# Swapping residues in a nanobody against a phosphoribosyltransferase

The target is a phosphoribosyltransferase from Actinomycetes, possibly one domain of it.

Target sequence: MGERETLGWEDFGRAGRELAQQVVDDGYQADLILAVARGGLLPAGAISYALGVKNLHLVNVEFYTGVDERLDVPVMLAPVPQAAELAGARVLIVDDVADTGGTLELVRAHCAAHVAEARCAVIYEKPHSW

Starting nanobody, numbered sequentially along the chain: QVQLVESGGGLVQAGGSLRLSCAASGSIFEIYSTGWYRQAPGKQRELVAVITNDGITDYADSVEGRSTISSDNAKNTVYLQLSSLKPEDTAVYYCNALISRKSSVGIKFDYWGQGTQVTVSS

Predicted structure:
């Protein structure tokens, strides 16, 4: 078993600081952190404190079978971040795992309509959905 | 750094077809996904189609059945084939990609092209 699959509290804190350091090293000055629930909530909290970014929002995504039943469709659950809150912002989207079901792309598409710039921070990449 | 260049836009009559290309170059370790967005005058930018690095695609309802997104990974190029074009498809089409510049796990960057105009006349 890889330690990346089971993070303790100490490991979580270290990962958050490492991601925050990477944001700083890139010169990206985020105005708003958007946490993708649920996995992104804890990392986003840690990163929020590390970067001093108090403007923190979350988004919930749920999957359901669409009307035409071609495949499960991700949907943002209300409340979603509003256009006025996102307009012109430099957003840091935070999740624990890179997109394994279109969740990240749905969130990015919503941001693309409103924000000035977006970056995604993830703790680790696992291609499986288990 | 990383540059996305769109091509293939232009003026076309309703019912016609176009193939848009988005070529990515620069300091690229991995392109996680590439998508096409469009923005008509006075409208918000909206997703048209997206393809991930493992080949999963998704399309907006407005172009479903009239569009195909595909990739040539050897060339870091993504194509959007639009057919049965309507005047409502008139917009600036933007390429967007989620890219990591180095192998370490962490931050991926959104990059945007400059856009290519598609105009569909009736």
């Amino acid at each position: 078993m890889g330690e990346r699959e089971t993070l303790g509290w100490e490991d979580f804190g270290r990962a958050g600081r490492e991601l925050a350091q990477q944001v700083v090293d890139d010169g990206y000055q985020a105005d708003l952190i958007l946490a993708v629930a649920r996995g992104g909530l804890l990392p986003a909290g840690a990163i929020s404190y590390a970067l001093g970014v108090k403007n923190l929002h979350l988004v919930n995504v749920e999957f359901y079978t669409g009307v035409d039943e071609r495949l499960d469709v991700p949907v943002m659950l209300a409340p979603v971040p509003q256009a006025a809150e996102l307009a012109g912002a430099r957003v840091l989207i935070v999740d624990d795992v890179a997109d394994t079901g279109g969740t990240l792309e749905l969130v990015r598409a919503h941001c693309a309509a409103h924000v000035a710039e977006a970056r995604c921070a993830v703790i680790y990449e696992k291609p499986h959905s288990w | 750094q990383v540059q996305l260049v769109e091509s293939g836009g232009g003026l076309v009559q309703a019912g016609g077809s176009l193939r848009l290309s988005c070529a990515a170059s620069g300091s690229i370790f991995e392109i996680y996904s590439t998508g096409w967005y469009r923005q008509a005058p006075g409208k918000q930018r909206e997703l048209v189609a997206v393809i991930t690095n493992d080949g999963i695609t998704d399309y907006a309802d407005s172009v479903e059945g009239r569009s195909t997104i595909s990739s040539d990974n050897a060339k870091n190029t993504v194509y959007l084939q639009l057919s049965s074009l309507k005047p409502e498809d008139t917009a600036v089409y933007y390429c967007n990609a989620l890219i990591s510049r180095k192998s370490s796990v962490g931050i991926k960057f959104d990059y945007w092209g400059q856009g290519t105009q598609v105009t569909v006349s009736s």

Every structure and binding effect described here is a computer prediction, not a laboratory measurement.

## Step 1: L98S and I107F

Q: The starting nanobody is the first template, meaning the best design so far. Two CDR3 residues change together, L98S and I107F. What happens?

A: The pair is predicted to impair binding strongly, so the template stays. In the template, Leu98 rests against the target's Arg108 and Cys120, while Ile107 nestles against the target's Gln22, Val23 and Ala121. With both swaps, the model no longer settles on a reliable placement. Ser offers less nonpolar surface than Leu, which may contribute, but the two effects cannot be separated.

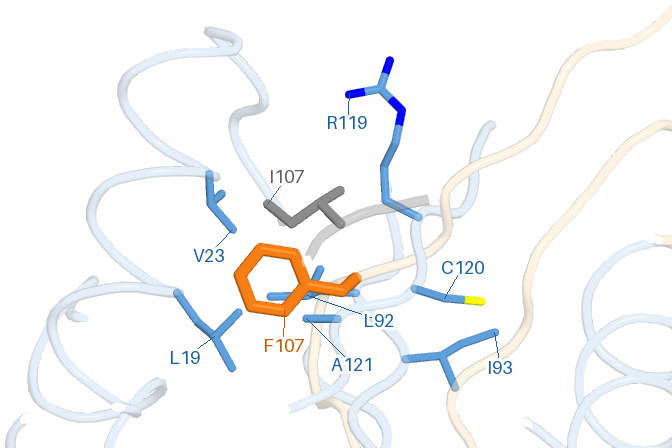
Close-up of I107F laid onto the earlier design's pose, with the old side chain gray, the new one orange and target residues, including Val23, Arg119 and Ala121, blue. Throughout, dashed lines are the polar contacts of just the one model drawn; the description keeps to bonds found in a majority of the models.

## Step 2: S33V and L98H

Q: Now S33V in CDR1 is paired with L98H in CDR3. Does the template gain or lose?

A: It loses: the pair is predicted to impair binding strongly and is dropped. Ser33 starts with hydrogen bonds to the target's Glu105 and Arg108, and Leu98 covers Arg108 and Cys120. The variant has no trustworthy docked arrangement to compare. Val cannot hydrogen-bond through its side chain, a possible factor, though L98H may matter as much.

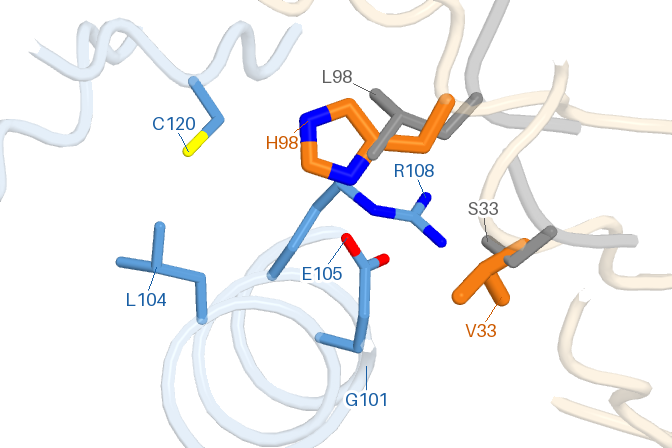
Close-up of S33V and L98H, with target residues Gly101, Leu104, Glu105, Arg108 and Cys120.

## Step 3: A97L

Q: A single CDR3 swap, A97L, enlarges a small side chain. What is the effect?

A: A97L is predicted to impair binding, and the template is kept. Ala97 has only marginal contact with the target's Arg108, so little is at stake there directly. With Leu97 the predicted placement becomes unreliable. The added bulk may be hard to accommodate, but the contacts do not show why.

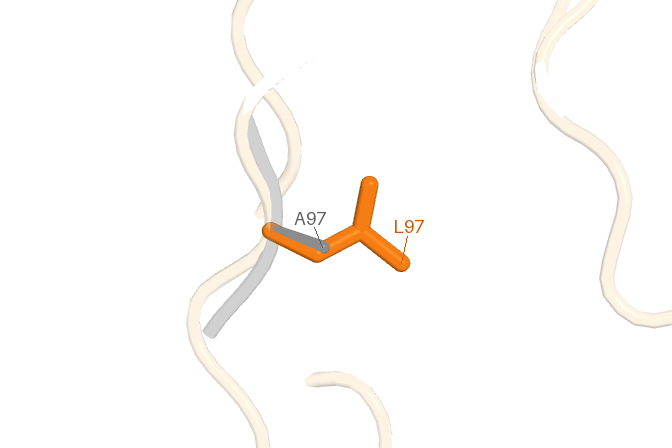
Close-up of A97L, where no target residue is close enough to be drawn.

## Step 4: L98F and I107V

Q: What if both CDR3 positions stay nonpolar but change size, through L98F and I107V?

A: This pair, too, is predicted to impair binding strongly, and the template is unchanged. Leu98 touches the target's Arg108 and Cys120; Ile107 touches its Gln22, Val23 and Ala121. No dependable pose emerges for the variant. Phe is larger than Leu and Val smaller than Ile, so side-chain size may matter here, at one position or both.

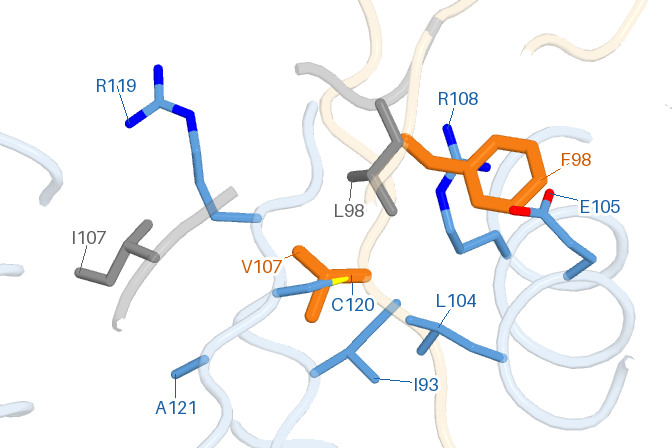
Close-up of L98F and I107V laid onto the earlier design's pose, with target residues including Leu104, Arg108, Cys120 and Ala121.

## Step 5: G106K and F109Y

Q: Two more CDR3 swaps arrive together, G106K and F109Y. How does the design fare?

A: The pair is predicted to improve binding, and both swaps join the template. Gly106 only grazes the target, whereas Lys106 lies along Val122 and Ile123, its side chain hydrogen-bonds to the backbone of Ile123, and its own backbone bonds to that of Val122. Tyr109 keeps Phe109's contacts with the target's Asp26 and Arg119 and adds a hydrogen bond to Asp26, plausibly because its hydroxyl supplies the polarity Phe lacks. The pose also shifts: Ser33 gives up its hydrogen bond to Glu105 but now rests against that residue, and binder Glu30 is no longer near the like-charged Glu125. Neither swap can claim the gain alone.

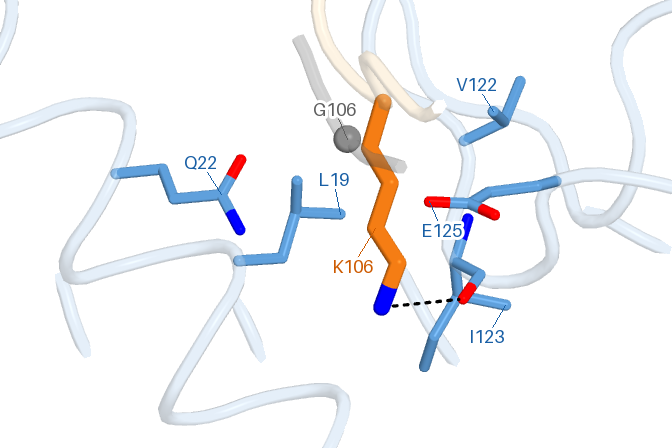
Close-up of G106K, with target residues Leu19, Gln22, Val122, Ile123 and Glu125.

## Step 6: N96E and D110Y

Q: At two CDR3 positions facing the target's Arg108, N96E adds a negative charge and D110Y removes one. What follows?

A: The result is predicted to impair binding strongly, so neither swap is kept. Asn96 hydrogen-bonds to the target's Arg108, and Asp110 forms a salt bridge with the same Arg while touching Ala118. The variant's placement is too uncertain to read new contacts. Uncharged Tyr cannot replace the salt bridge, which may hurt, but N96E is not tested separately.

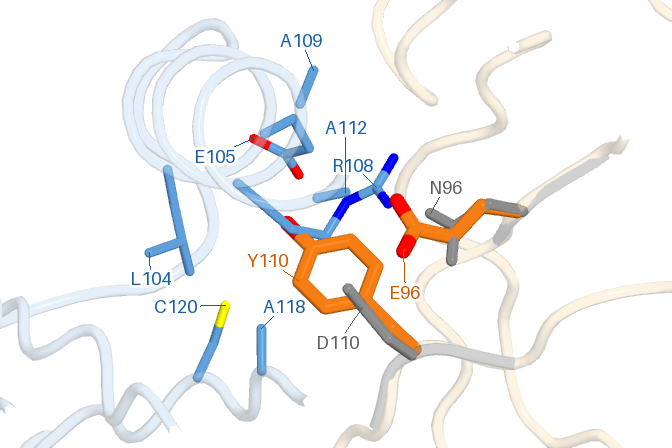
Close-up of N96E and D110Y laid onto the earlier design's pose, with target residues including Glu105, Arg108, Ala112 and Ala118.

## Step 7: K108R

Q: K108R exchanges one positively charged CDR3 residue for another. Is that harmless?

A: Not by this prediction: K108R is predicted to impair binding, and Lys108 remains. In the template, the Lys108 backbone hydrogen-bonds to that of the target's Cys120. In a different pose, the new Arg pairs its backbone with Val122 instead and lies against Ala98, Val122 and Tyr124. Charge is preserved, so Arg's larger size may be part of the problem.

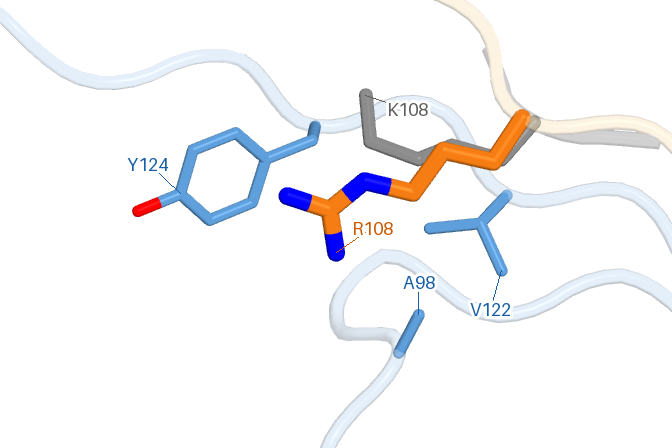
Close-up of K108R, the old binder laid onto the new pose, with target residues Ala98, Val122 and Tyr124.

## Step 8: D110E

Q: D110E keeps the negative charge in CDR3 but lengthens the side chain. What does that do?

A: D110E is predicted to impair binding strongly, and Asp110 stays. Glu110 retains the salt bridge with the target's Arg108 but loses contact with Ala118. As the pose shifts, Tyr37 leaves Ala113, and Lys106 loses both its contact with Val122 and its side-chain hydrogen bond to the Ile123 backbone. The extra length may upset the fit in this template.

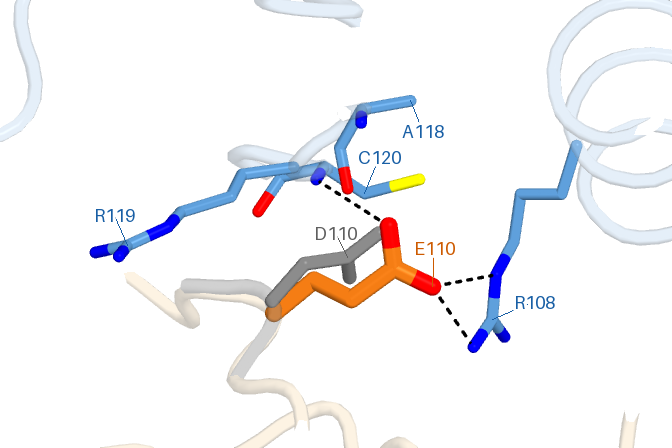
Close-up of D110E, the old binder laid onto the new pose, with target residues Arg108, Ala118, Arg119 and Cys120.

## Step 9: D54Y and L98V

Q: D54Y places an aromatic ring in CDR2, while L98V trims CDR3. Does the combination help?

A: Together they are predicted to impair binding, and the template stands. Asp54 merely brushes the target's Gly101 and Gly102; Tyr54 sits against Gly101 and hydrogen-bonds to Asp99. Val98 still meets Arg108 but not Cys120, as its smaller size might suggest. Elsewhere, Lys106 loses its contacts with Val122 and Ile123, while Lys108 gains a salt bridge with Glu105. Which swap does the damage is unclear.

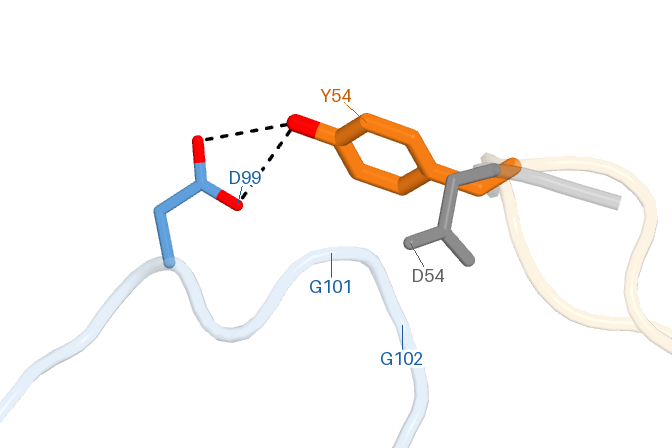
Close-up of D54Y, with target residues Asp99, Gly101 and Gly102.

## Step 10: G35A and K106P

Q: G35A in CDR1 comes with K106P in CDR3. What is the outcome?

A: The pair is predicted to impair binding and is not adopted. Gly35 has only slight contact with the target's Arg108, and Ala35 has no lasting contact at all. Lys106 had touched Val122 and Ile123 and hydrogen-bonded to the Ile123 backbone through its side chain. In a different pose, Pro106 meets Tyr124 and Lys126, with a backbone hydrogen bond to Tyr124. Pro's side chain cannot hydrogen-bond as Lys does, a likely but unisolated cost.

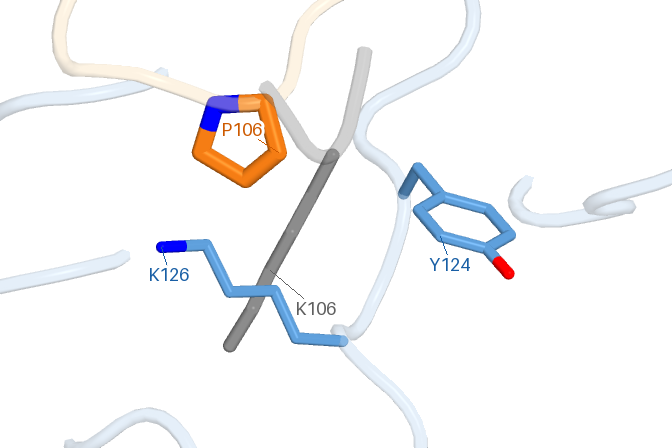
Close-up of K106P, the old binder laid onto the new pose, with target residues Tyr124 and Lys126.

## Step 11: L98S and I107D

Q: Two nonpolar CDR3 residues become polar or charged, L98S and I107D. How does the template respond?

A: Binding is predicted to be strongly impaired, so the template holds. Leu98 contacts the target's Arg108 and Cys120, and Ile107 now contacts Gln22, Val23 and Arg119. The variant yields no pose worth interpreting. Asp's charge probably suits the nonpolar Val23 poorly, but L98S changes at the same time.

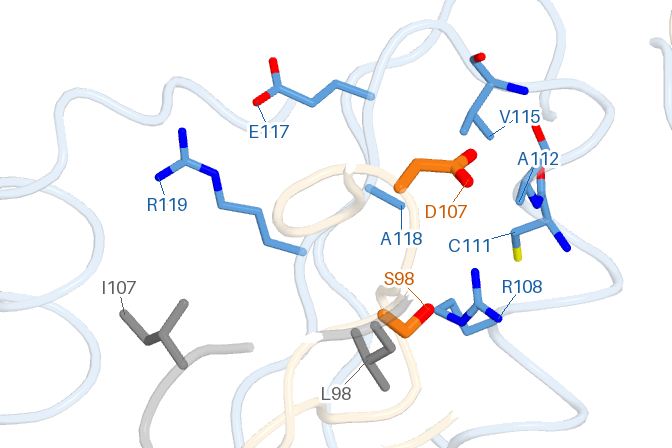
Close-up of L98S and I107D laid onto the earlier design's pose, with target residues including Arg108, Ala112, Glu117 and Arg119.

## Step 12: D54E and Y109R

Q: D54E lengthens an acid in CDR2, and Y109R puts a positive charge in CDR3. Better or worse?

A: Much worse: the pair is predicted to impair binding strongly and is set aside. Glu54 gains contact with the target's Gly101. Arg109, however, loses Tyr109's contact and hydrogen bond with Asp26 and lies beside the target's like-charged Arg119. That repulsion is a plausible cause, though D54E is never separated from it. Lys106 also loses its contacts with Val122 and Ile123.

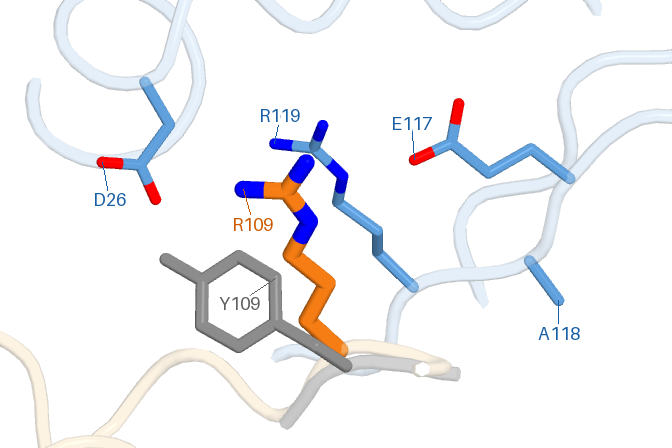
Close-up of Y109R, with target residues Asp26, Glu117, Ala118 and Arg119.

## Step 13: S33T and I56L

Q: Two conservative swaps, S33T in CDR1 and I56L in CDR2, are made together. Are they tolerated?

A: They are predicted to impair binding strongly, and both are rejected. Ser33 touches the target's Glu105 and hydrogen-bonds to Arg108; Thr33 hydrogen-bonds to Glu105 instead. Ile56 rests on Pro74 and Gly101, but Leu56 keeps no lasting contact. The pose shifts, and Thr52 loses Glu105 while Leu98 loses Arg108. Thr's added bulk may contribute, but this pair alone cannot show it.

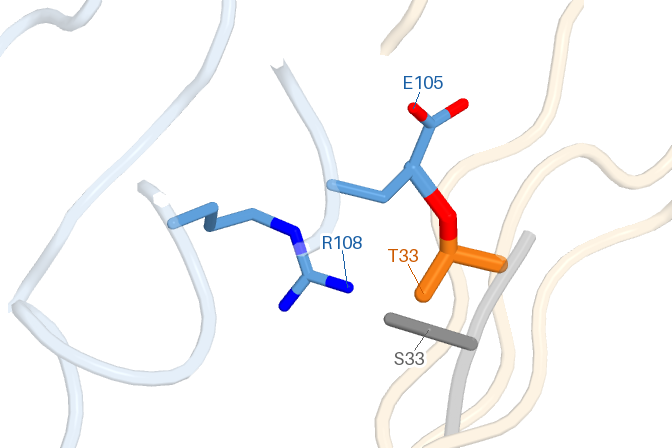
Close-up of S33T, with target residues Glu105 and Arg108.

## Step 14: I56L

Q: What does I56L do by itself?

A: Alone, I56L is predicted to impair binding, though less severely than the previous pair, and Ile56 is retained. Leu56 still touches the target's Pro74 but loses Gly101, and Lys106 loses Val122. Leu and Ile are equally nonpolar in broad terms, so side-chain shape may be what counts. The comparison also suggests that S33T adds harm, unless the two swaps interact.

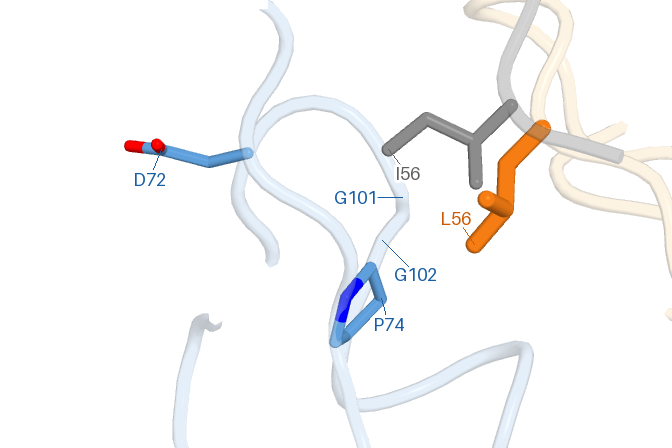
Close-up of I56L, with target residues Asp72, Pro74, Gly101 and Gly102.

## Step 15: S33A and T52I

Q: S33A in CDR1 and T52I in CDR2 both make the binder less polar. Does the target accept this?

A: The pair is predicted to improve binding, and both swaps enter the template. Ala33 keeps contact with the target's Glu105 but gives up the hydrogen bond to Arg108. Thr52 touches only Glu105, whereas Ile52 reaches Gly102, Glu105 and Leu106. Ile's larger nonpolar surface may account for some of the gain, but the share due to S33A is unknown.

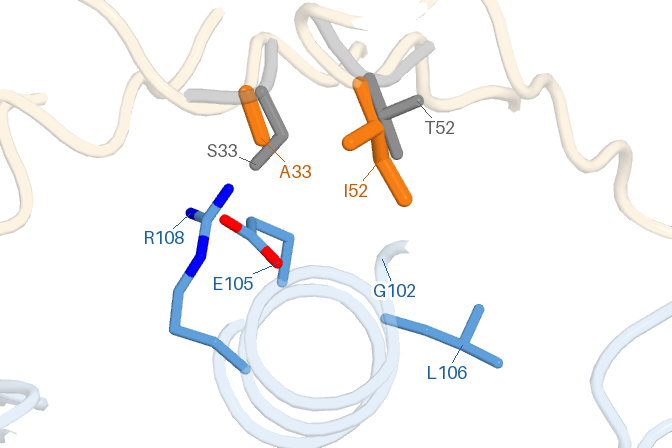
Close-up of S33A and T52I, with target residues Gly102, Glu105, Leu106 and Arg108.

## Step 16: D110E

Q: D110E returns, now on a template carrying Ala33 and Ile52. Is the answer the same as before?

A: No, this time D110E is predicted to improve binding, and Glu110 becomes part of the template. It keeps the salt bridge with the target's Arg108 and the contact with Ala118, and its side chain adds a hydrogen bond to the Ala118 backbone. Nearby, Ile56 regains Pro74, Val105 meets Ala98, and Ile107 trades Val23 for Leu19. Glu's extra length may now be useful, but the contacts do not reveal why the new background reverses the outcome.

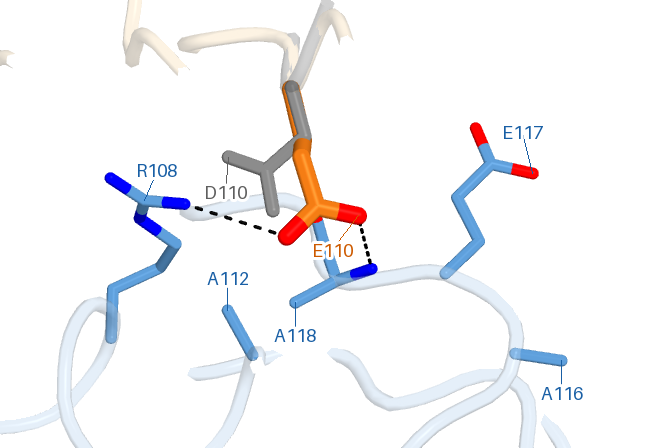
Close-up of D110E, with target residues Arg108, Ala112, Ala116, Glu117 and Ala118.

## Step 17: K108S and E110V

Q: K108S and E110V remove two charges from CDR3. Can the interface do without them?

A: Apparently not both: the pair is predicted to impair binding strongly, and the template is unchanged. Lys108 forms a salt bridge with the target's Glu105, touches Cys120 and shares a backbone hydrogen bond with it. Glu110 pairs with Arg108 and holds Ala118. The variant has no dependable pose. Neither Ser nor Val can form a salt bridge, a likely reason, although the two losses are not separated.

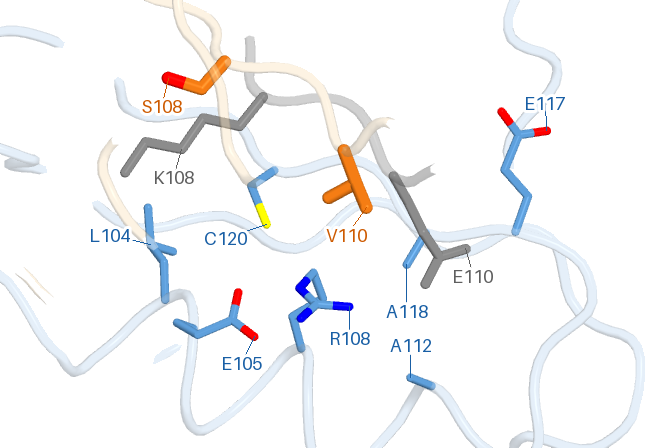
Close-up of K108S and E110V, with target residues including Glu105, Arg108, Ala118 and Cys120.

## Step 18: I52T and S104K

Q: I52T restores Thr in CDR2, while S104K brings a positive charge to CDR3 near the target's Glu125. What results?

A: The pair is predicted to impair binding, so Ile52 and Ser104 stay. Thr52 touches only Leu106, losing Gly102 and Glu105, in keeping with its smaller nonpolar surface. Ser104's hydrogen bond to Glu125 disappears, and Lys104 hardly meets that residue despite its opposite charge. Lys106 gains Ile123, but Ile56 loses Pro74 and Val105 loses Ala98. The blame cannot be divided.

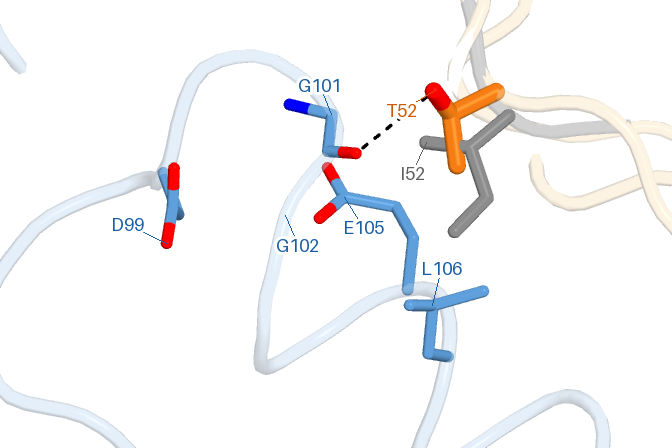
Close-up of I52T, with target residues Asp99, Gly101, Gly102, Glu105 and Leu106.

## The best design

The overall best is the template from step 16, with S33A, T52I, G106K, F109Y and D110E. Its binding is predicted to be far better than the starting nanobody's.

Final nanobody: QVQLVESGGGLVQAGGSLRLSCAASGSIFEIYATGWYRQAPGKQRELVAVIINDGITDYADSVEGRSTISSDNAKNTVYLQLSSLKPEDTAVYYCNALISRKSSVKIKYEYWGQGTQVTVSS

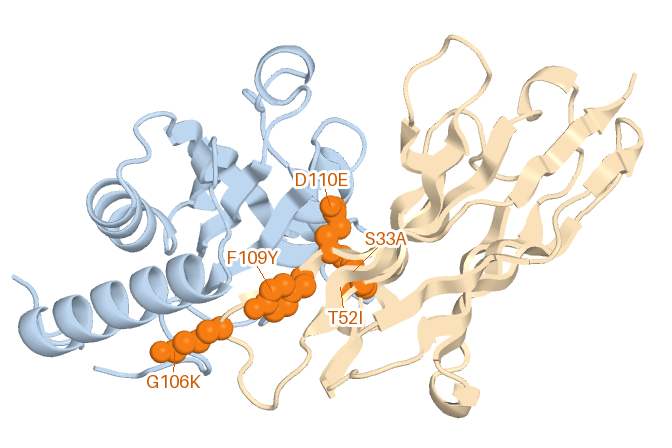
The whole final complex, with the target pale blue, the binder pale orange and the side chains that differ from the start shown as orange spheres.

## What this target wants from a binder

The predictions favor a CDR3 that combines nonpolar contacts with well-placed charges. Leu98, against the target's Arg108 and Cys120, and Ile107, near Leu19 and Ala121, are best left alone: every replacement tried is in a losing pair, though neither position is tested by itself. Position 110 favors an acid facing Arg108, with Glu preferred over Asp only once Ala33 and Ile52 are present. Lys suits position 108, where even Arg alone does worse. Lys106 and Tyr109 arrive in a winning pair; Pro at 106 and Arg at 109 appear in losing ones, and a positive charge beside the target's Arg119 looks unwise.

In CDR1 and CDR2, the predictions favor small Ala33 beside Glu105 and nonpolar Ile52 near Gly102, Glu105 and Leu106, although these two are credited only together. Ile56 is preferred over Leu, a comparison made on its own. Ala97 should stay small, since Leu is predicted to do worse there. The broader caution is to avoid removing the charges at 108 and 110 together, and to retest a swap when its surroundings change, as D110E shows.